Mutational analysis of a minibinder designed against TORTIFOLIA1

The target was microtubule-associated TORTIFOLIA1 from Olea europaea subsp. europaea.

Target sequence: MSSPRSSIPSNPSNQSGPPRSSSASASSSLSSHLAMIELKQRILIALSKLVDWDTHQIAVEDLKKIIQALSNDGVSMLLNCLYDVMNDPKPAVKKESIRFLAILCTARTDSAMTHLTKIIAHIVERLKDSNSQVRDACCDTVGSLSSWAVGWQVGK

Starting binder sequence: DLEDRVERIEKNGDPSPSTVFRMIIELADGVLDILEEEIRAARRRRADDDDDDDDDDDEEEIRRLERGIRRLRANKRTLERALDAND

In silico complex, binder last:
């Protein structure tokens, strides 16, 4: 049982056994990029289920669970994905991602306060959208954000 | 205009509670302008409309817009008072 095959080398040219310094910084950056891609794919799948009447309620619960479990870095990644989706050519996808911003602020007030400037800047851009339903979603979302802020102030 | 106002607030750095309230107040002002124009347009359509069968739909839209405007105005006042109380 001592016939060692070398482990599967993805890059076998590195045979000099150079000190594999922990590539923690390079691996850390690559791992963050891959996690971002995976999160974006999960968000897009969940948003597509929001558009579908039969799956809407399941998608809402799925997104809430994701938001509540995220780290602060995870919320930042979620927001960057949502900003990208707000530019989707489909108006139904645009408006659902816009309405989701108010839900996110309500679910994670701590992170929302940190990111609010950027959230509002993206809403302001969508207030000029050519589609009236996207503009309506922006107005509804601003109403929800104003109620959220009032509730936060009164609760103090 | 609205984009410029938001950009000026953003340049002040990290969002504090007062920065949050100021940004939401500016955003509410922008939306109030939009909703007030939409309600004026809906009222004009109802007054000049050749098709009386659509009056109920226009009237419901006007009521919805009025509720949205009242909510935003009330929330804006509350946030303005909170800003004054905090400095």
């Amino acid at each position: 049982m001592s016939s060692p095959r070398s482990s599967i080398p993805s890059n076998p040219s590195n045979q000099s056994g150079p000190p594999r310094s922990s590539s923690a910084s390079a691996s850390s950056s690559l791992s963050s990029h891959l996690a971002m891609i995976e999160l974006k794919q999960r968000i897009l799948i969940a948003l597509s289920k929001l558009v579908d009447w039969d799956t809407h309620q399941i998608a809402v619960e799925d997104l809430k669970k994701i938001i509540q479990a995220l780290s602060n870095d995870g919320v930042s990644m979620l927001l960057n994905c949502l900003y990208d989706v707000m530019n989707d050519p489909k108006p139904a996808v645009k408006k659902e991602s816009i309405r989701f911003l108010a839900i996110l602020c309500t679910a994670r007030t701590d992170s929302a306060m940190t990111h609010l400037t950027k959230i509002i800047a993206h809403i302001v851009e969508r207030l000029k959208d050519s589609n009236s339903q996207v503009r309506d979603a922006c107005c509804d979302t601003v109403g929800s954000l104003s109620s959220w802020a009032v509730g936060w102030q009164v609760g103090k | 205009d609205l984009e410029d106002r938001v950009e000026r607030i953003e340049k002040n750095g990290d969002p504090s509670p007062s920065t949050v309230f100021r940004m939401i107040i500016e955003l509410a002002d922008g939306v109030l302008d939009i909703l007030e124009e939409e309600i004026r347009a809906a009222r004009r359509r109802r007054a000049d409309d050749d098709d009386d069968d659509d009056d109920d739909d226009d009237e419901e839209e006007i009521r919805r817009l009025e509720r949205g405007i009242r909510r935003l105005r009330a929330n804006k006042r509350t946030l303005e008072r909170a800003l004054d109380a905090n400095d």

All structures and binding outcomes here were predicted from computed models of the interface, and none was measured.

1. The first variant, E38S/L79H, was expected to reduce affinity sharply relative to the starting design, which remained the baseline. Binder E38, in helix 2, had lain near the like-charged target D136, while L79, in helix 3, had packed against target A149 and V150. The variant could not be docked with confidence. A polar histidine may have suited that nonpolar patch poorly, but the two mutations could not be separated.

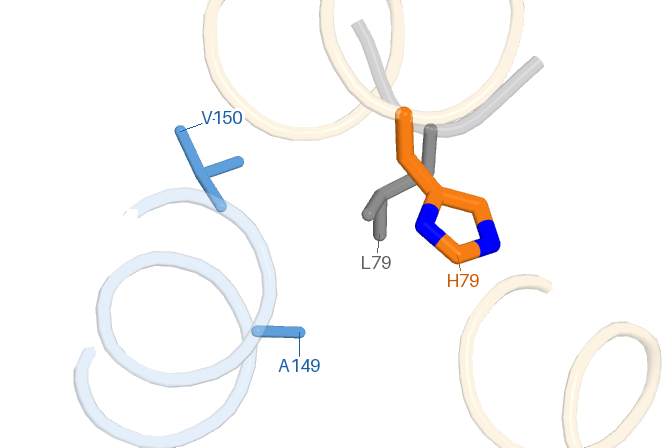
L79H near target A149 and V150, with the variant laid onto the earlier pose, the old side chain in gray, the new one in orange and target residues in blue. These views use one predicted model apiece and draw its polar contacts as dashes; the text counts only contacts that most of the models share.

2. V6A/F21L was also expected to bring a large reduction in affinity. In helix 1, the binder's V6 had touched target I120, whereas alanine met T117. In helix 2, leucine kept the contacts of F21 with target A149 and Q153 but lost W152. The binder shifted, and its N75 gave up a hydrogen bond to target S146. Shrinking both hydrophobic side chains probably loosened the fit.

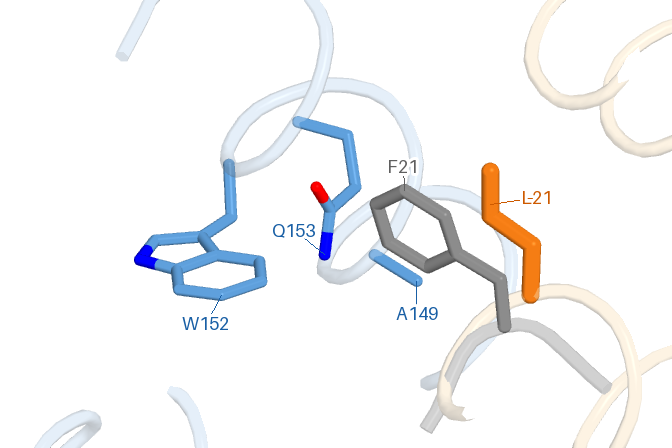
F21L beside target A149, W152 and Q153.

3. With E10L/L79E, expected affinity again fell steeply. Binder E10, in helix 1, had rested against target T117, and L79 against A149 and V150. No reliable pose emerged to show the new contacts. A carboxylate on a nonpolar surface would be costly to desolvate, which offered a plausible explanation, although E10L may have contributed.

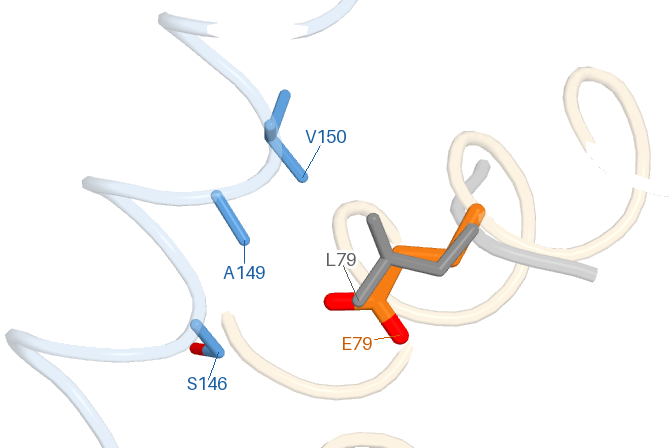
L79E near target S146, A149 and V150, with the variant laid onto the earlier pose.

4. E3V was expected to enhance affinity and became the new baseline. The glutamate, near the start of binder helix 1, had packed on target V124 alone, while valine reached both A121 and V124. A small branched hydrocarbon presumably matched this surface better than an acid. Elsewhere, binder E7 and E10 made a packing contact and a hydrogen bond, respectively, with target T117, and binder E38 formed a salt bridge with target R135.

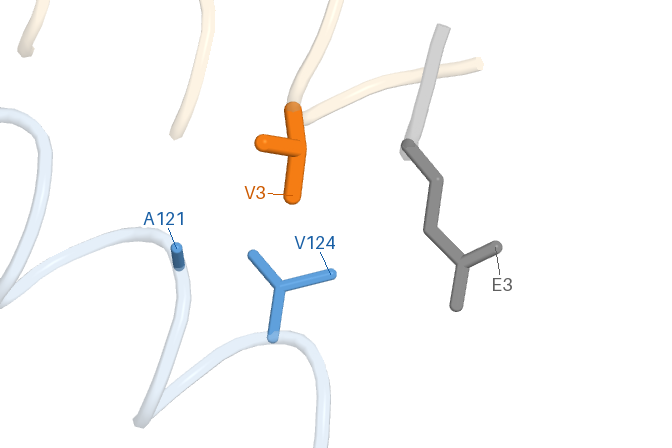
E3V against target A121 and V124.

5. For N75K/T78W, both in helix 3, expected affinity was essentially unchanged, and the E3V baseline was retained. Binder N75 had hydrogen-bonded to target S146 and S147 and packed on S146 and V150. Lysine kept the bond to S147 and lay against G143, while tryptophan touched V150 as threonine had. The pair was tolerated, although a gain from one mutation could have masked a loss from the other.

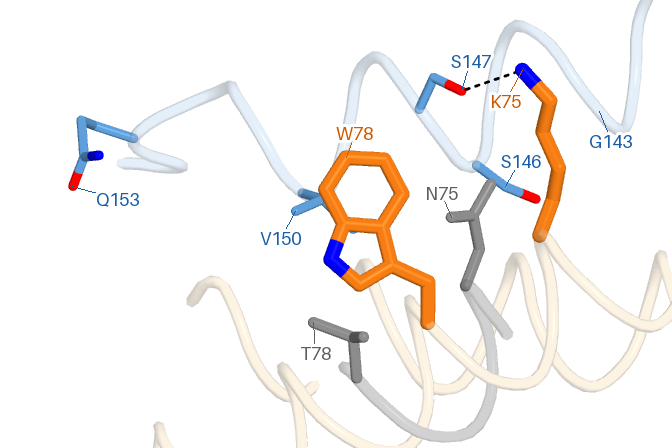
N75K/T78W with target G143, S146, S147, V150 and Q153.

6. G68L likewise left expected affinity about where it was, and it was not kept. The glycine in binder helix 3 had made no steady contact, whereas leucine reached target C139. Binder R64 gained a salt bridge with target D140, but E38 lost its bridge to target R135, and binder E61 came near the like-charged target D136. These changes may have offset one another.

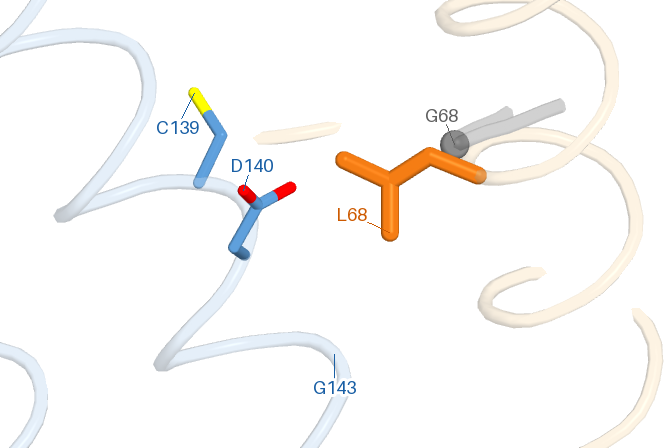
G68L near target C139, D140 and G143.

7. A large drop in affinity was expected for E38M/R71Q. Binder E38 had paired with target R135 while lying near D136, and R71, in helix 3, had packed on target G143 and hydrogen-bonded to S147. Neither replacement held a steady contact. Glutamine may have been too short to lie along the target helix as arginine did, but this variant alone could not show which loss mattered.

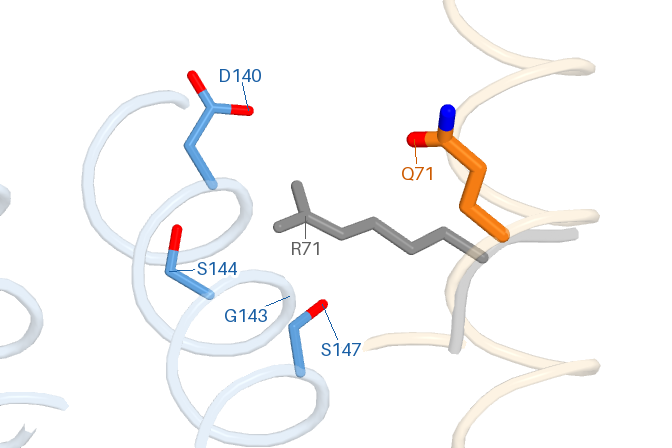
R71Q near target D140, G143, S144 and S147.

8. L72F was expected to reduce affinity severely. The leucine in binder helix 3 had packed on target V142, and phenylalanine touched both V142 and C139. However, binder V31 lost C139 and R71 left target G143, forming a salt bridge with D140. The ring may have been too bulky, disturbing its neighbours even as it extended its own contacts.

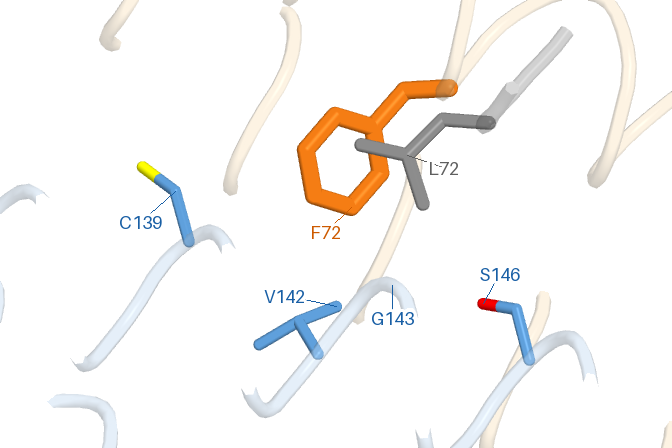
L72F among target C139, V142, G143 and S146.

9. No appreciable change in affinity was expected from E38A, and the baseline stood. Alanine removed both the binder's salt bridge to target R135 and its unfavourable proximity to D136, effects that may have cancelled. Since the glutamate appeared dispensable, R71Q became the likelier source of the loss in variant 7, though methionine at position 38 was never tested alone.

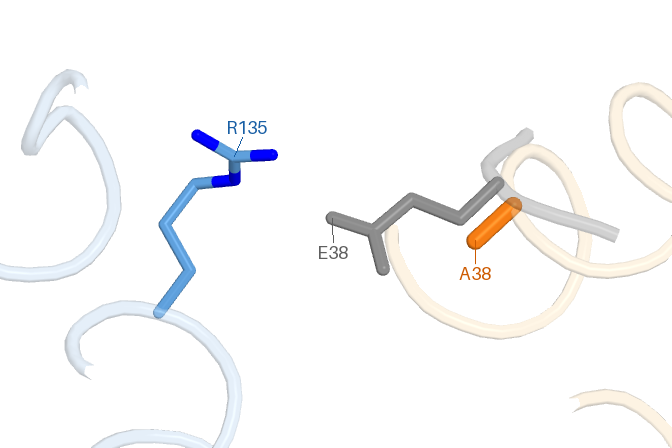
E38A near target R135.

10. Shortening a helix 2 side chain with V20A was expected to reduce affinity. The binder's valine had sat among target M113, L116, W148 and W152, and alanine retained only W152. Binder R71 also lost its hydrogen bond to target S147. A methyl group was probably too small to fill this hydrophobic pocket.

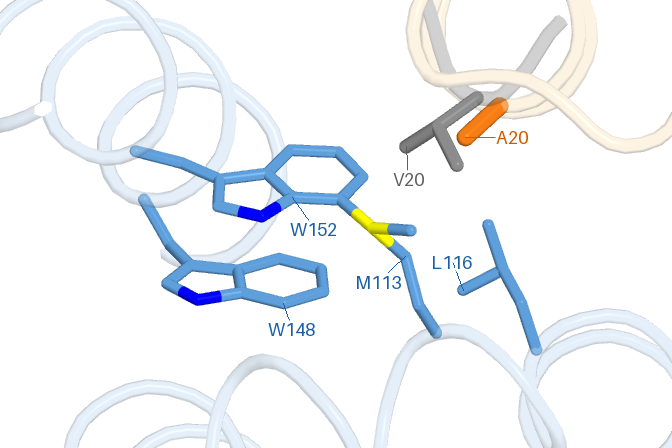
V20A among target M113, L116, W148 and W152.

11. E10L, now made on its own, lowered expected affinity. The binder's glutamate had hydrogen-bonded to target T117, whereas leucine could only pack against it. Binder I24 also lost target L116, and R71 its bond to target S147. The threonine hydroxyl appeared to favour a polar partner. The decline was milder than in variant 3, consistent with an added penalty from L79E there, although the baselines differed.

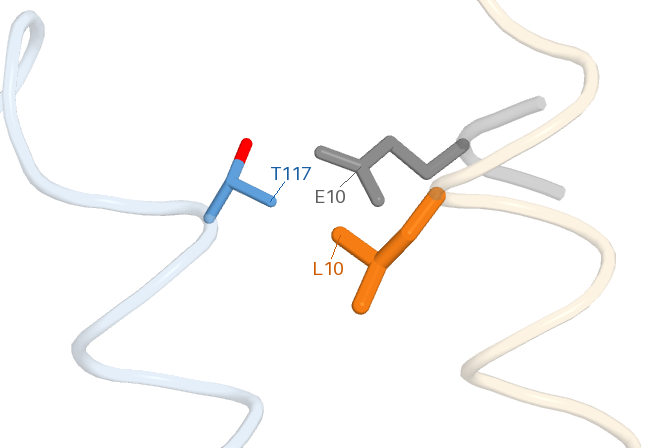
E10L beside target T117, with the old binder laid onto the new pose.

12. The variant E7H/L72N was expected to reduce affinity greatly. Histidine in binder helix 1 packed on target T117 as E7 had, but asparagine at position 72 only grazed target V142. Nearby, binder R71 and N75 lost their hydrogen bonds to target S147 and S146, respectively. A polar amide facing a valine was the more likely cause, though it was not isolated from E7H.

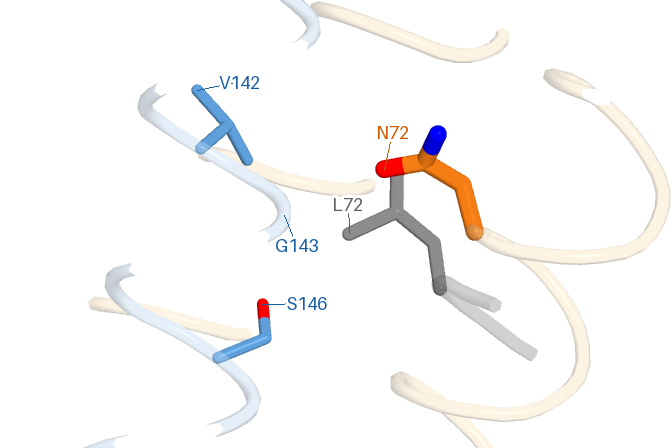
L72N near target V142, G143 and S146.

13. Expected affinity fell far below the baseline with L27F/L79F. Binder L27, in helix 2, had contacted target I120 and V142, and L79 had covered A149 and V150. The model gave no trustworthy placement for the variant. Both mutations preserved hydrophobic character, so excess bulk or unsuitable shape at one or both sites was a reasonable inference.

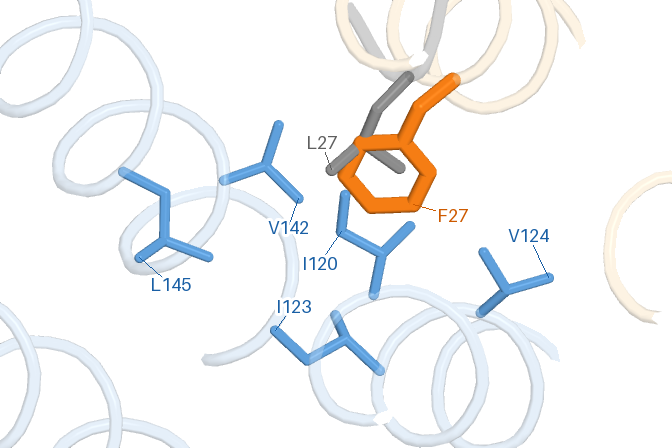
L27F near target I120, I123, V124, V142 and L145.

14. M23L was expected to leave affinity roughly the same and was not carried forward. The methionine in binder helix 2 had packed on target L116 and T117, and leucine packed on T117 and I120. Helix 1 adjusted, with binder V6 replacing V3 against target A121. Either aliphatic side chain seemed able to cover this part of the surface.

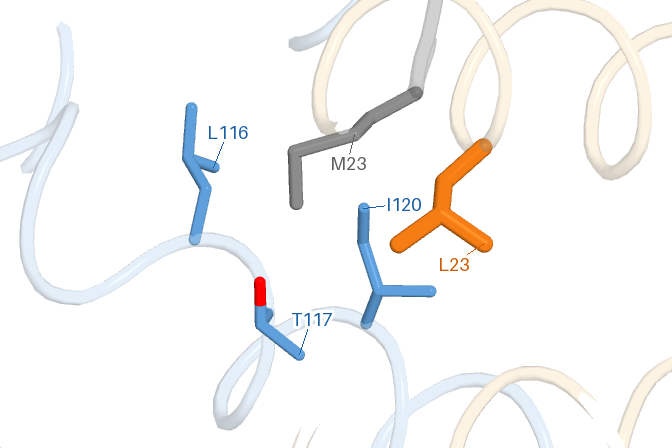
M23L beside target L116, T117 and I120.

15. A reduction in affinity was expected for S16D/A82E. Binder S16, in the loop before helix 2, had brushed target M113, and aspartate made no steady contact. Late in helix 3, glutamate packed on target Q153 as alanine had. Binder V31 and I34 lost target C139 and L127, respectively. The contacts at the mutated sites did little to explain the decline.

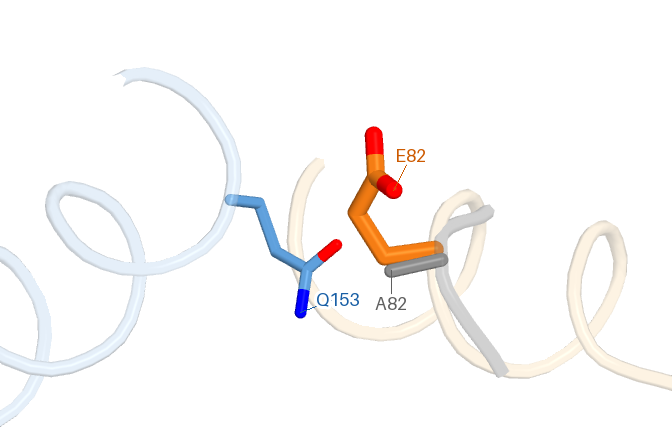
A82E beside target Q153.

16. S18Y/A82R was expected to enhance affinity and became the baseline. Position 18, in binder helix 2, made no steady target contact as either serine or tyrosine. At position 82, alanine had touched target Q153, whereas arginine packed on V150 and hydrogen-bonded to its backbone. Arginine can donate to a backbone carbonyl as alanine and glutamate cannot, which made it the likelier contributor, but an indirect effect of S18Y was not excluded.

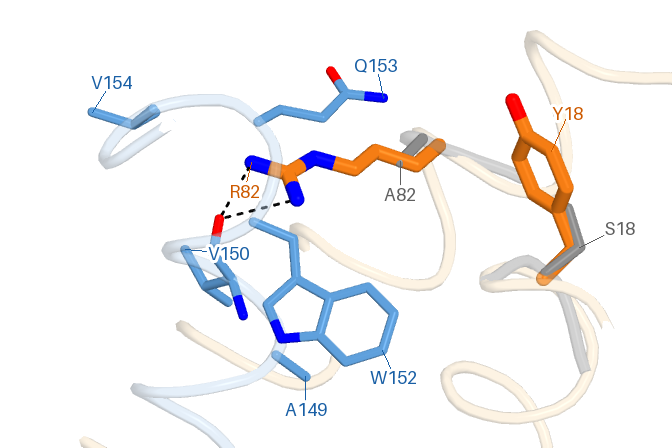
S18Y/A82R, with target A149, V150, W152, Q153 and V154.

The best design overall carried E3V/S18Y/A82R. Its interface was modelled with confidence, and its expected affinity was much higher than that of the starting design.

Final binder sequence: DLVDRVERIEKNGDPSPYTVFRMIIELADGVLDILEEEIRAARRRRADDDDDDDDDDDEEEIRRLERGIRRLRANKRTLERRLDAND

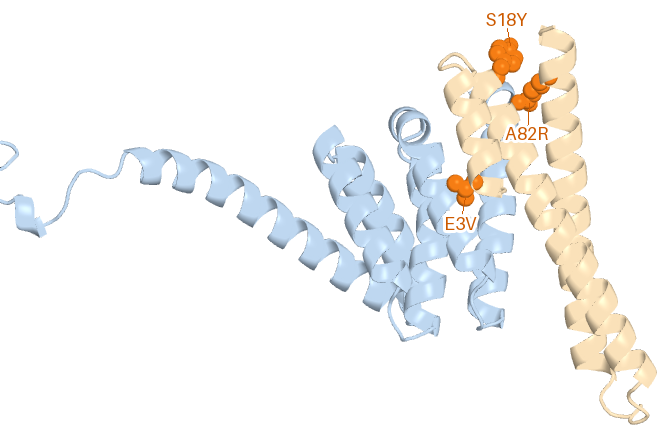
The whole final complex, with the target in pale blue, the binder in pale orange and the side chains that differ from the start as orange spheres.

Taken together, the predictions favoured closely fitted hydrophobic side chains along the target's helices. Valine was preferred to glutamate at binder position 3, against target A121 and V124, and to alanine at position 20, against M113, L116 and W152. At position 72, facing target V142, leucine was preferred to phenylalanine and probably to asparagine. Paired mutations gave less direct support for keeping binder V6 and L27 against target I120, F21 against W152, and L79 against A149 and V150. Every variant that altered L79 lacked a dependable pose.

Among polar residues, the predictions favoured a hydrogen-bonding glutamate at binder position 10 for target T117 and, more tentatively, arginine at position 71 along target G143 and at position 82 by the V150 backbone. Binder positions 23, 38 and 68, and the pair 75 and 78, accepted certain replacements without a predicted gain. The changes to avoid, on this computed evidence, were shrinking the hydrophobic anchors, exchanging the interface leucines for aromatic or polar residues, removing the hydrogen bond to target T117, and introducing acids at binder positions 16 and 82 together.